The binder covers a surface of a bacterial pyridoxamine 5'-phosphate oxidase where a helix bearing acidic side chains lies beside a largely nonpolar stretch of strand and loop. It is a nanobody (VHH) of 113 residues, numbered sequentially along the chain. All structures and binding effects here are model predictions, and none is an experimental finding.

Target sequence: MSQLSMTSEQREKFLADVHVGVIAVDRDGRAPLAVPIWYGYEPGGQPYVWTGRGSLKERLIRAAGRFSLVAQDEKPPYRYVSVEGPAEFDEAPTADVVRGLAARYLPAEEVDGFVEQAYDDNAIVIRMRPEHWLSVDYGKGA

Starting binder: DVQLQASGGGSVQAGGSLRLSCVASQNISRVPFAGWYRQVPGSQRERVALIVGVVTNYAGSVEGRFTISRDNAKNSIYLQMNNLKPEDSAVYYCRAYFGRDYWGQGTQVTVSS

Structure prediction before any mutation:
């Protein structure tokens, strides 16, 4: 038991706030792949990421059928949320999904330029159905 | 206007390595995102790598072999290409956003079997 754990409402709010996430994906015979990634999320919903068809991320998530997403504070008081679950694939996302994701991380004036550079017919969006959460808020113990 | 000068191409045998460099005429500390693209004659230009902050994306055909990076002190964006294959032969272009997109002039990479 941890008095430092977040409530469901708190961990969902934390994940919905803007953080550069890290995904972790199992791979056979090696340590999991762990990489920084942009993600989207709204409380009560499914976190999602965007990548290219044929990417290592996409291939490994398909093979494993699931992945973990971690978000954290980079300055005190430290907090983090980790969530994992099965993956679902959107094979033909529109540019609007990628634009919405970019808008979380870039100033508004840079979003259209980014989408023009980054979005193409190979785009894939991967959503995760949250099954298991781990969360810590070190500010609760202050 | 911003100018991007790409260099580092050349001829190499399969399995070899090359490091491409892209030097900007202005300070790149304010560049939010940049990338490398490649084009074989008769084909559309394809994105090879993209960097935005610490987040990188790679084409599936190069992931694990190529690494995009940037060095703000040198106003440079790099592509380290390892374990090169004949199908990596192309003209490589850097692209950087400075309020709008700018492109380098390209540098030829030729990988012989």
């Amino acid at each position: 038991m941890s008095q430092l754990s977040m409530t469901s409402e708190q961990r969902e709010k934390f994940l919905a706030d803007v953080h550069v996430g890290v995904i972790a994906v199992d791979r056979d015979g090696r340590a999991p792949l762990a990489v920084p990634i942009w993600y989207g999320y709204e409380p009560g919903g499914q976190p999602y990421v965007w990548t290219g068809r044929g990417s290592l991320k996409e291939r490994l998530i398909r093979a494993a059928g699931r992945f973990s997403l971690v978000a954290q504070d980079e300055k005190p008081p430290y907090r983090y949320v980790s969530v994992e679950g099965p993956a679902e694939f959107d094979e033909a996302p529109t540019a609007d999904v990628v634009r919405g994701l970019a808008a979380r991380y870039l100033p508004a004036e840079e979003v259209d330029g980014f989408v023009e550079q980054a979005y193409d017919d190979n785009a894939i969006v991967i959503r995760m159905r949250p099954e298991h959460w781990l969360s810590v808020d070190y500010g609760k113990g202050a | 206007d911003v100018q991007l000068q790409a260099s580092g191409g050349g001829s190499v045998q399969a399995g070899g390595s090359l490091r491409l460099s892209c030097v900007a005429s202005q300070n790149i500390s304010r560049v939010p995102f940049a990338g490398w693209y490649r084009q074989v004659p008769g084909s559309q230009r394809e994105r090879v790598a993209l960097i935005v902050g610490v987040v990188t994306n790679y084409a599936g055909s190069v992931e694990g072999r190529f690494t995009i990076s940037r060095d703000n002190a040198k106003n440079s964006i790099y592509l380290q290409m390892n374990n090169l294959k004949p199908e990596d032969s192309a003209v490589y272009y850097c692209r950087a956003y400075f309020g709008r997109d700018y492109w380098g002039q390209g540098t030829q990479v030729t990988v012989s079997s």

At the start, binder P32, F33, L50, R95, Y97 and D101 face the target helix that runs through E110, G113, F114 and Q117. CDR2 residues V52, V54 and V55 cover target P36, I37 and W38. In the framework, Y37 and R47 hydrogen-bond to the backbone of target Q117 and A118, and E63 pairs with target K57. Each round mutates the parent, the best design so far, and is compared with it.

Round 1 tries A34H in CDR1, where the alanine only grazes target Q117. Predicted binding drops, and the parent stays. The model cannot place the mutant with confidence, so no contacts explain the loss.

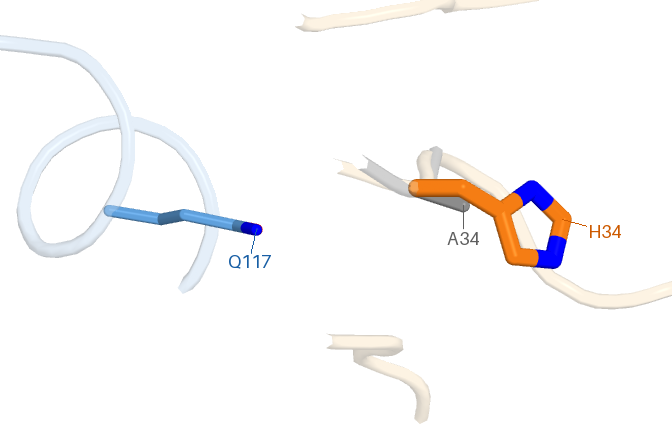
A34H near target Q117, with the old side chain in gray, the new one in orange and target residues in blue. Dashes in these pictures mark polar contacts in a single prediction; the discussion ignores those that don't recur across predictions.

Round 2 combines A34L with R95L and D101S in CDR3. Binder R95 rests against target Q117, which A34 just brushes, while D101 hydrogen-bonds to Q117 but sits close to the like charge of target E116. With these mutations the binder is predicted to bind better, and it becomes the parent. L34 has no steady contact, L95 still lies against Q117, and S101 keeps the hydrogen bond. A few contacts elsewhere go, including the bond from binder Y97 to the target E109 backbone. Relief of charge repulsion is a plausible reason for the gain, though no mutation is isolated.

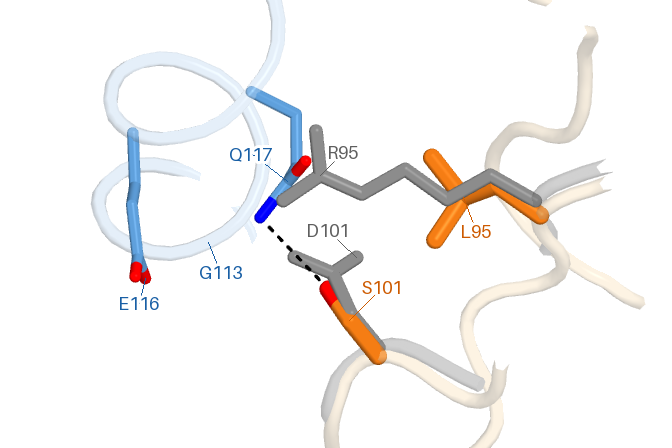
D101S and R95L beside target G113, E116 and Q117.

Round 3 pairs F33Y with V55N. Binder F33 lies on target G113 and F114, and V55 covers target P36, I37 and W38. The pair strongly destabilizes the modelled complex and is discarded. No reliable pose emerges. Both mutations add polar groups to nonpolar contacts, which may be costly, but their shares cannot be separated.

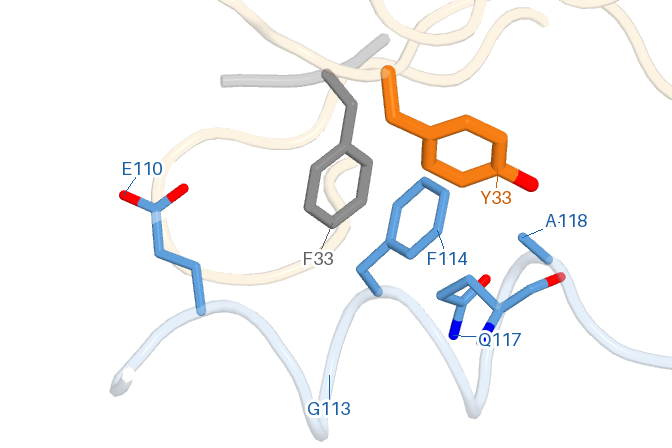
F33Y among target E110, G113, F114, Q117 and A118.

Round 4 tries V55P alone, replacing the valine over target P36, I37 and W38. Binding falls sharply in the model, and the parent is unchanged. The mutant has no dependable pose. Proline is nonpolar, but it restricts the backbone and removes an amide hydrogen, so it may distort this part of CDR2.

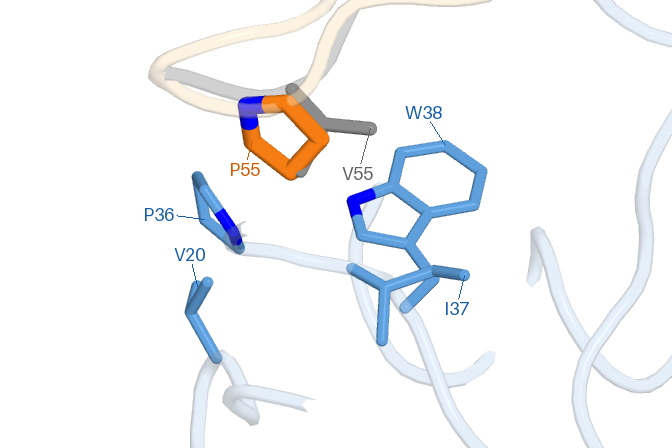
V55P beside target V20, P36, I37 and W38.

Round 5 makes L50I, V55L and Y97H. Binder L50 touches target A118, V55 spans target P36 to W38, and Y97 lies on target G113. With these changes the binder is expected to bind worse, so they are dropped. I50 barely reaches F114 and A118, L55 misses P36, and H97 stays on G113. Binder G99 gains a backbone hydrogen bond to target E110, but the S101 bond to target Q117 and the E63 salt bridge to target K57 disappear. The reshaped aliphatic side chains may fit less closely.

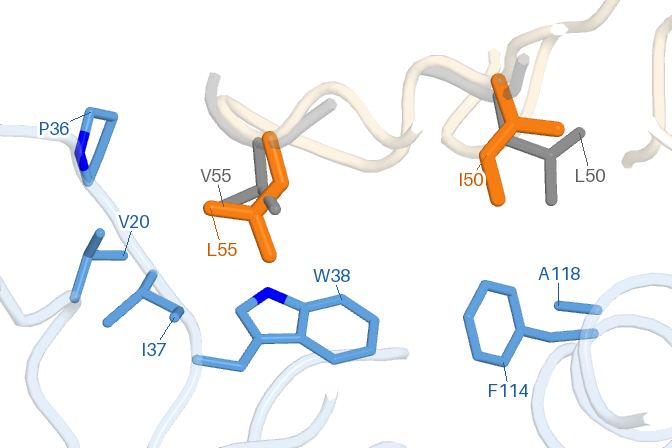
V55L and L50I with target V20, P36, I37, W38, F114 and A118.

Round 6 brings together V52I, L95R and Y97H. Binder V52 sits against target W38 and F114, L95 against Q117, and Y97 against G113. The computed complex is greatly destabilized, and the set is not kept. Without a trustworthy pose, the contacts cannot show which mutation is responsible.

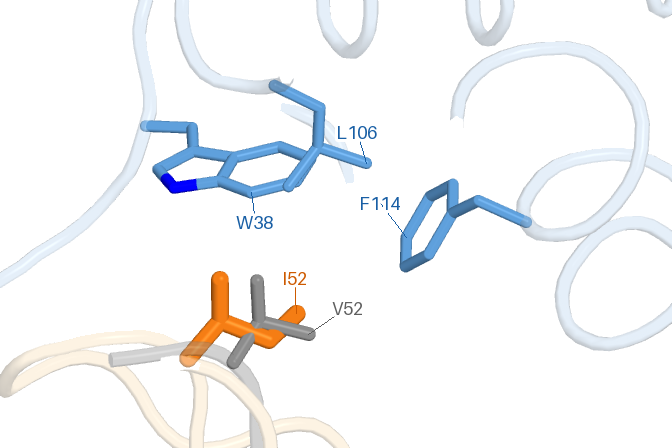
V52I next to target W38, L106 and F114.

Round 7 tries N57E in CDR2, where the asparagine makes only glancing contact with target W50. Binding rises, per the model, and this design becomes the parent. Binder E57 lies against target T51, hydrogen-bonds to it and to the G52 backbone, and forms a salt bridge with target K57. That lysine gives up its bridge to binder E63 and gains a hydrogen bond from the backbone of binder T56. Glutamate probably has both the reach and the charge to use a polar site that asparagine leaves unengaged.

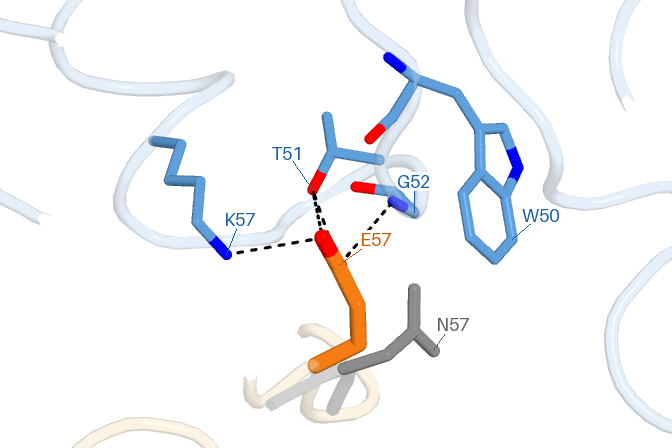
N57E with target W50, T51, G52 and K57.

Round 8 combines P32G, F33Y and L95V. Binder P32 rests on target E110, F33 on G113, F114 and Q117, and L95 on Q117. This version is predicted to bind far worse, and the parent stands. It cannot be docked confidently. Glycine may loosen CDR1 and valine shortens the reach toward the helix, but neither is tested alone.

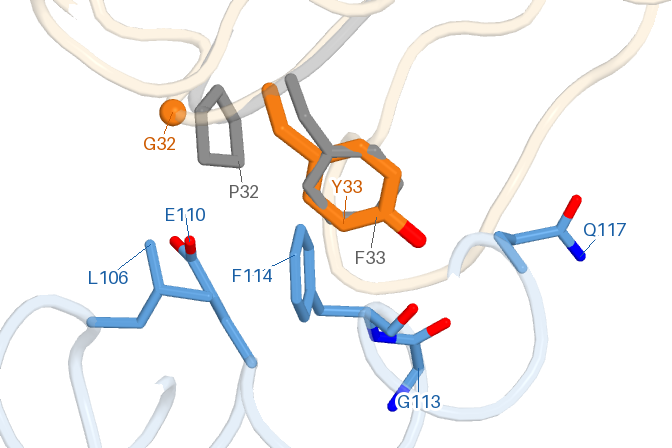
F33Y and P32G near target L106, E110, G113, F114 and Q117.

Round 9 makes only F33H, changing the ring that covers target G113, F114 and Q117. The mutation severely destabilizes the predicted complex and is set aside. H33 retains F114 alone, and binder L50 loses target A118. Glycine leaves the helix backbone exposed at G113, and the smaller, more polar imidazole probably covers this flat patch poorly.

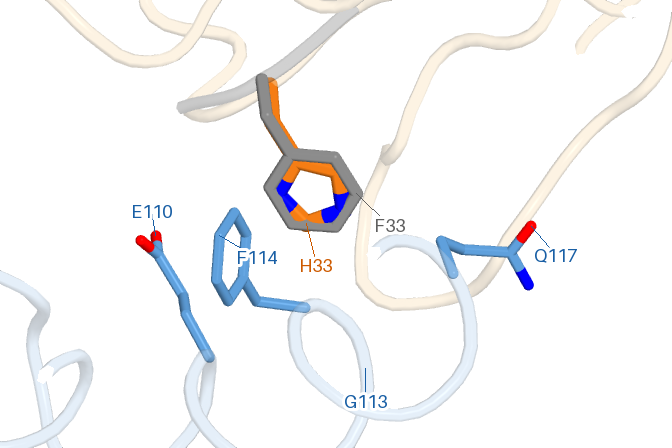
F33H facing target E110, G113, F114 and Q117.

Round 10 tries F33W with S101V. Binder F33 spans target G113, F114 and Q117, and S101 both touches and hydrogen-bonds to Q117. Modelled binding drops, leaving the parent in place. W33 reaches the same residues as phenylalanine, but V101 has no hydroxyl and scarcely meets Q117. Binder Y97 loses target G113, and E57 loses its bond to target G52. The missing hydroxyl or the bulkier ring could be responsible.

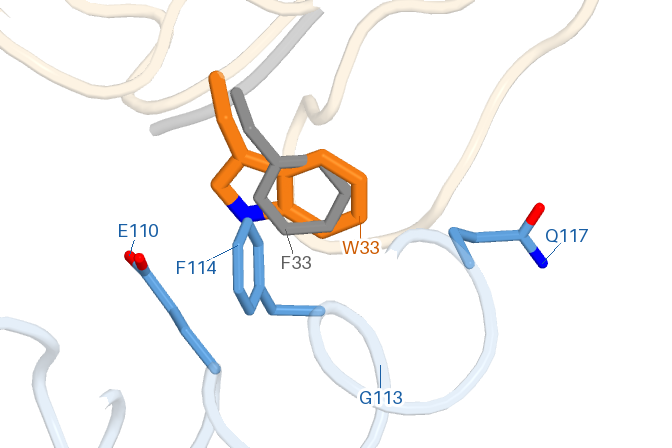
F33W against target E110, G113, F114 and Q117.

Round 11 makes F33V, E57H and Y58D. Binder F33 lies on the target helix, E57 bonds to target T51, G52 and K57, and Y58 skims target S55. With all three, the binder is expected to bind much worse, and none is carried forward. The model finds no convincing pose. Removing the aromatic ring and the salt-bridging carboxylate together probably weakens both sides of the interface.

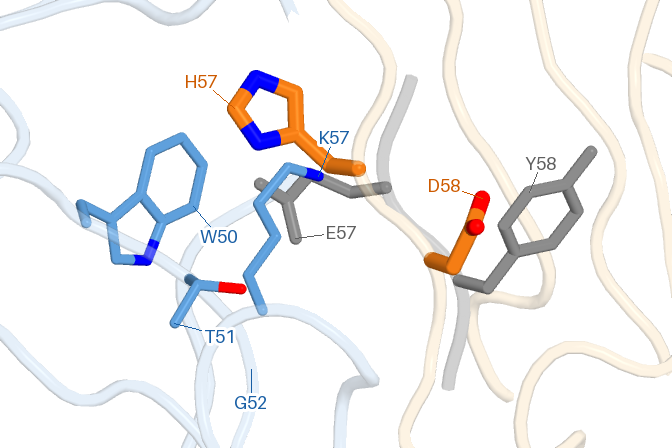
E57H and Y58D near target W50, T51, G52 and K57.

Round 12 combines L50V, V55L and L95F. In this parent, binder L50 contacts target F114 and A118, V55 contacts I37 and W38, and L95 contacts Q117. The modelled complex is much less stable, so the parent stays. V50 has no lasting contact, although L55 adds target P36 and F95 keeps Q117. Binder F33 slips off target G113, and T56 loses its bond to target K57. Valine may be too short at position 50, though the other mutations may contribute.

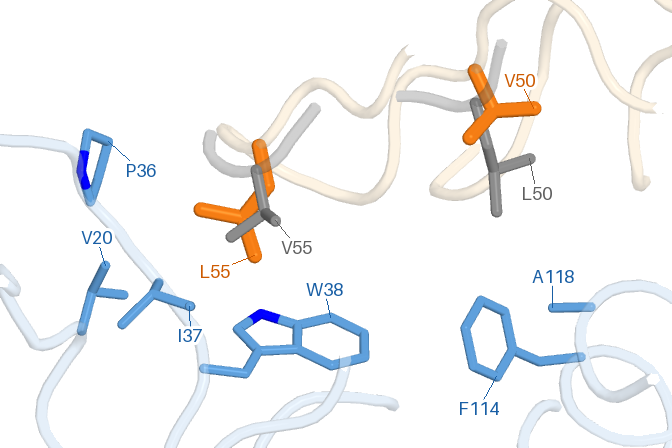
V55L and L50V with target V20, P36, I37, W38, F114 and A118.

Round 13 tries L50M, V52L and S101H. Binder L50 meets target F114 and A118, V52 meets W38 and F114, and S101 bonds to Q117. Predicted binding drops, and the mutations are not retained. M50 and L52 keep the same partners, while H101 hydrogen-bonds to the target G113 backbone and touches G113, E116 and Q117. Binder V55 picks up target P36, but F33 loses Q117 and E57 loses G52. The larger side chains may shift the binder enough to outweigh the added contacts.

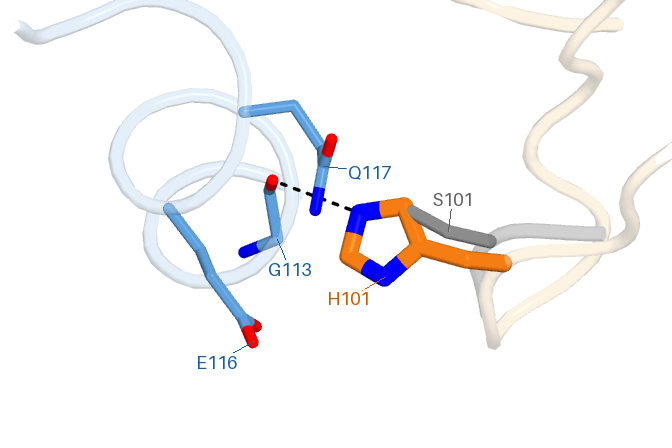
S101H beside target G113, E116 and Q117.

Round 14 makes F33Y by itself, adding a hydroxyl to the ring on target G113, F114 and Q117. The binder is predicted to bind worse, and phenylalanine stays. Y33 hydrogen-bonds to the F114 backbone and lies against that residue, but leaves G113 and Q117. Binder Y97 also loses G113, and S101 loses Q117. Accommodating the hydroxyl seems to disturb the fit along the helix.

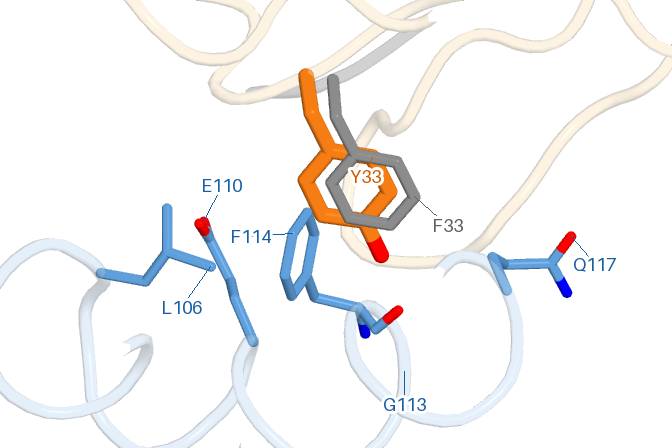
F33Y among target L106, E110, G113, F114 and Q117.

Round 15 pairs L34H with V55I. Binder L34 has no steady contact, and V55 lies on target I37 and W38. The pair stabilizes the computed complex and gives the new parent. H34 has no steady contact either, while I55 extends to target P36. The binder T56 bond to target K57 and the E63 contact with target S55 are lost. Isoleucine keeps valine's branching and adds a carbon, which may fill this patch better, but the credit cannot be assigned. Histidine at position 34 fared worse in round 1, so its effect may depend on the surrounding sequence.

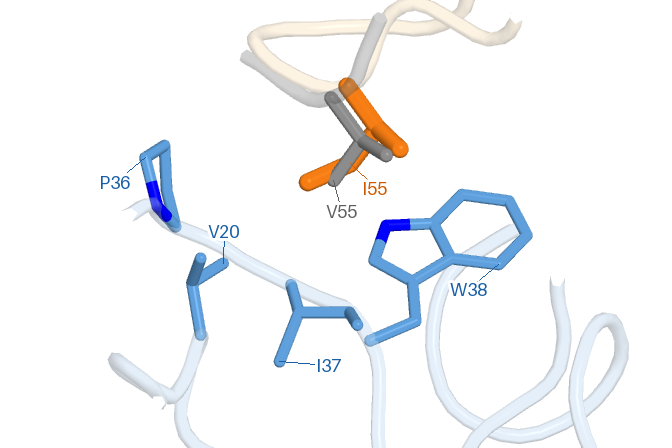
V55I over target V20, P36, I37 and W38.

Round 16 tries L95R alone, where the leucine rests on target Q117. Binding rises in the model, and the mutant becomes the parent. R95 keeps Q117 and forms a salt bridge with target E116. Binder F33 gains target L106, R47 bonds to the Q117 backbone, and T56 regains target K57, while S101 lies less closely against Q117. The starting design has this arginine without the bridge, so it may reach E116 more readily with D101 gone. Round 6 also pairs R95 with S101, which suggests that its loss comes from the accompanying mutations or the older background.

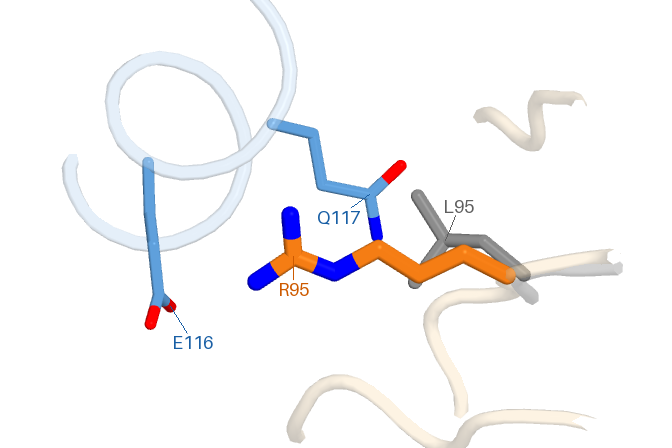
L95R with target E116 and Q117.

Round 17 makes F33W and E57L. Binder F33 covers target L106, G113, F114 and Q117, while E57 touches target W50 and bonds to T51, G52 and K57. With both mutations the binder is expected to bind far worse, and the parent is kept. W33 misses L106, and L57 retains only W50. Binder R95 gains a hydrogen bond to Q117, but R47 and T56 lose theirs to Q117 and K57, respectively. Leucine cannot replace the carboxylate's polar bonds, a likely cost, although tryptophan may add to it.

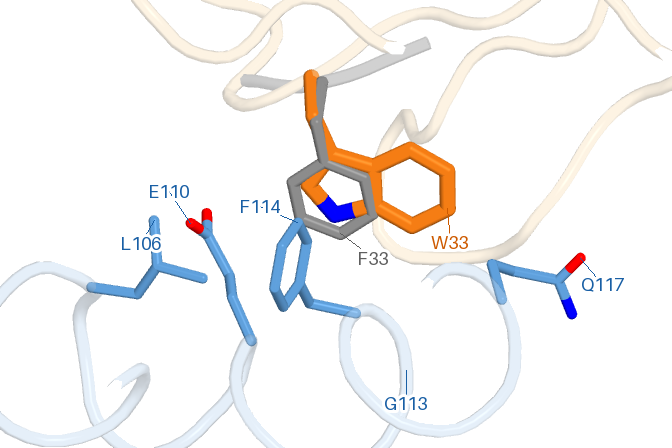
F33W near target L106, E110, G113, F114 and Q117.

Round 18 combines F33M with G35S. Binder F33 sits on target L106, G113, F114 and Q117, and G35 is only just in touch with Q117. The pair greatly destabilizes the predicted complex and is not adopted. M33 loses L106, which binder P32 picks up, and S35 hydrogen-bonds to Q117. Binder Y37 and R47 lose their bonds to the backbone of target Q117 and A118. Serine may crowd the end of the helix, or flexible methionine may be a poor substitute for a flat ring.

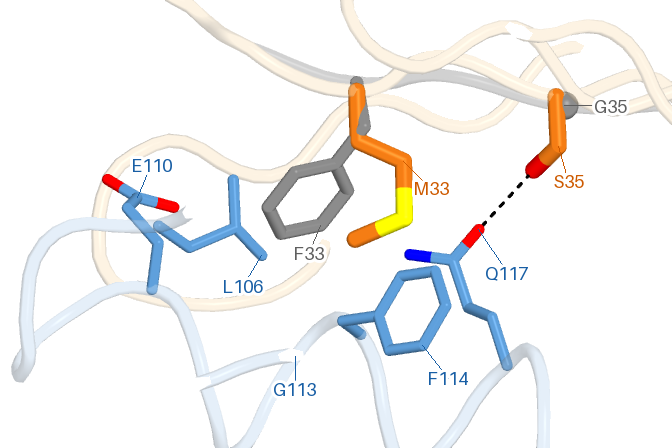
F33M and G35S with target L106, E110, G113, F114 and Q117.

The best design overall comes from round 16 and differs from the start by A34H, V55I, N57E and D101S. It is predicted to bind far better than the starting binder, with a confidently modelled interface.

Final binder: DVQLQASGGGSVQAGGSLRLSCVASQNISRVPFHGWYRQVPGSQRERVALIVGVITEYAGSVEGRFTISRDNAKNSIYLQMNNLKPEDSAVYYCRAYFGRSYWGQGTQVTVSS

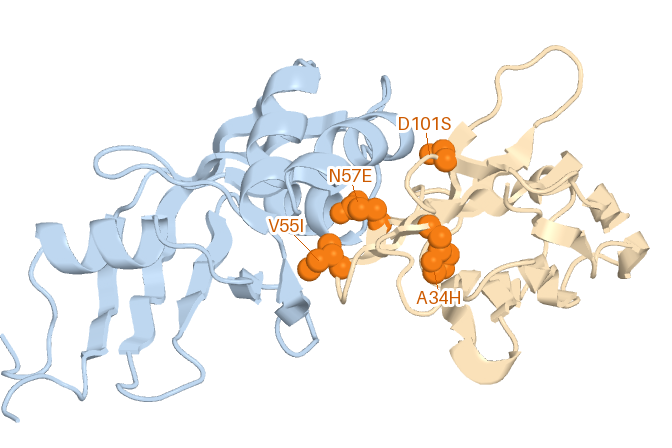
The whole final complex, with the target in pale blue, the binder in pale orange and side chains that differ from the start as orange spheres.

On the target helix, the predictions favor phenylalanine at binder position 33, over target L106, G113, F114 and Q117. Histidine and tyrosine each do worse as single mutations, and no combination that replaces the ring improves on its parent. Near target E116 they favor arginine at binder 95 and, less directly, a small neutral hydrogen-bonding residue at 101 in place of an acid. Binder P32 and Y97 cover target E110, while Y37 and R47 hold the backbone of target Q117 and A118.

In CDR2, the predictions favor glutamate at binder 57, facing target T51, G52 and K57. They also favor aliphatic side chains on the nonpolar patch, with L50 and V52 against target F114 and isoleucine or valine at 55 over target P36 to W38. Proline at 55 is best avoided. Resizing 50 or 52 and removing the carboxylate at 57 also look unfavorable, though these are seen only in combinations, and the role of H34 remains unexplained. A new hydrogen bond is not enough when it comes at the cost of the existing fit along the helix.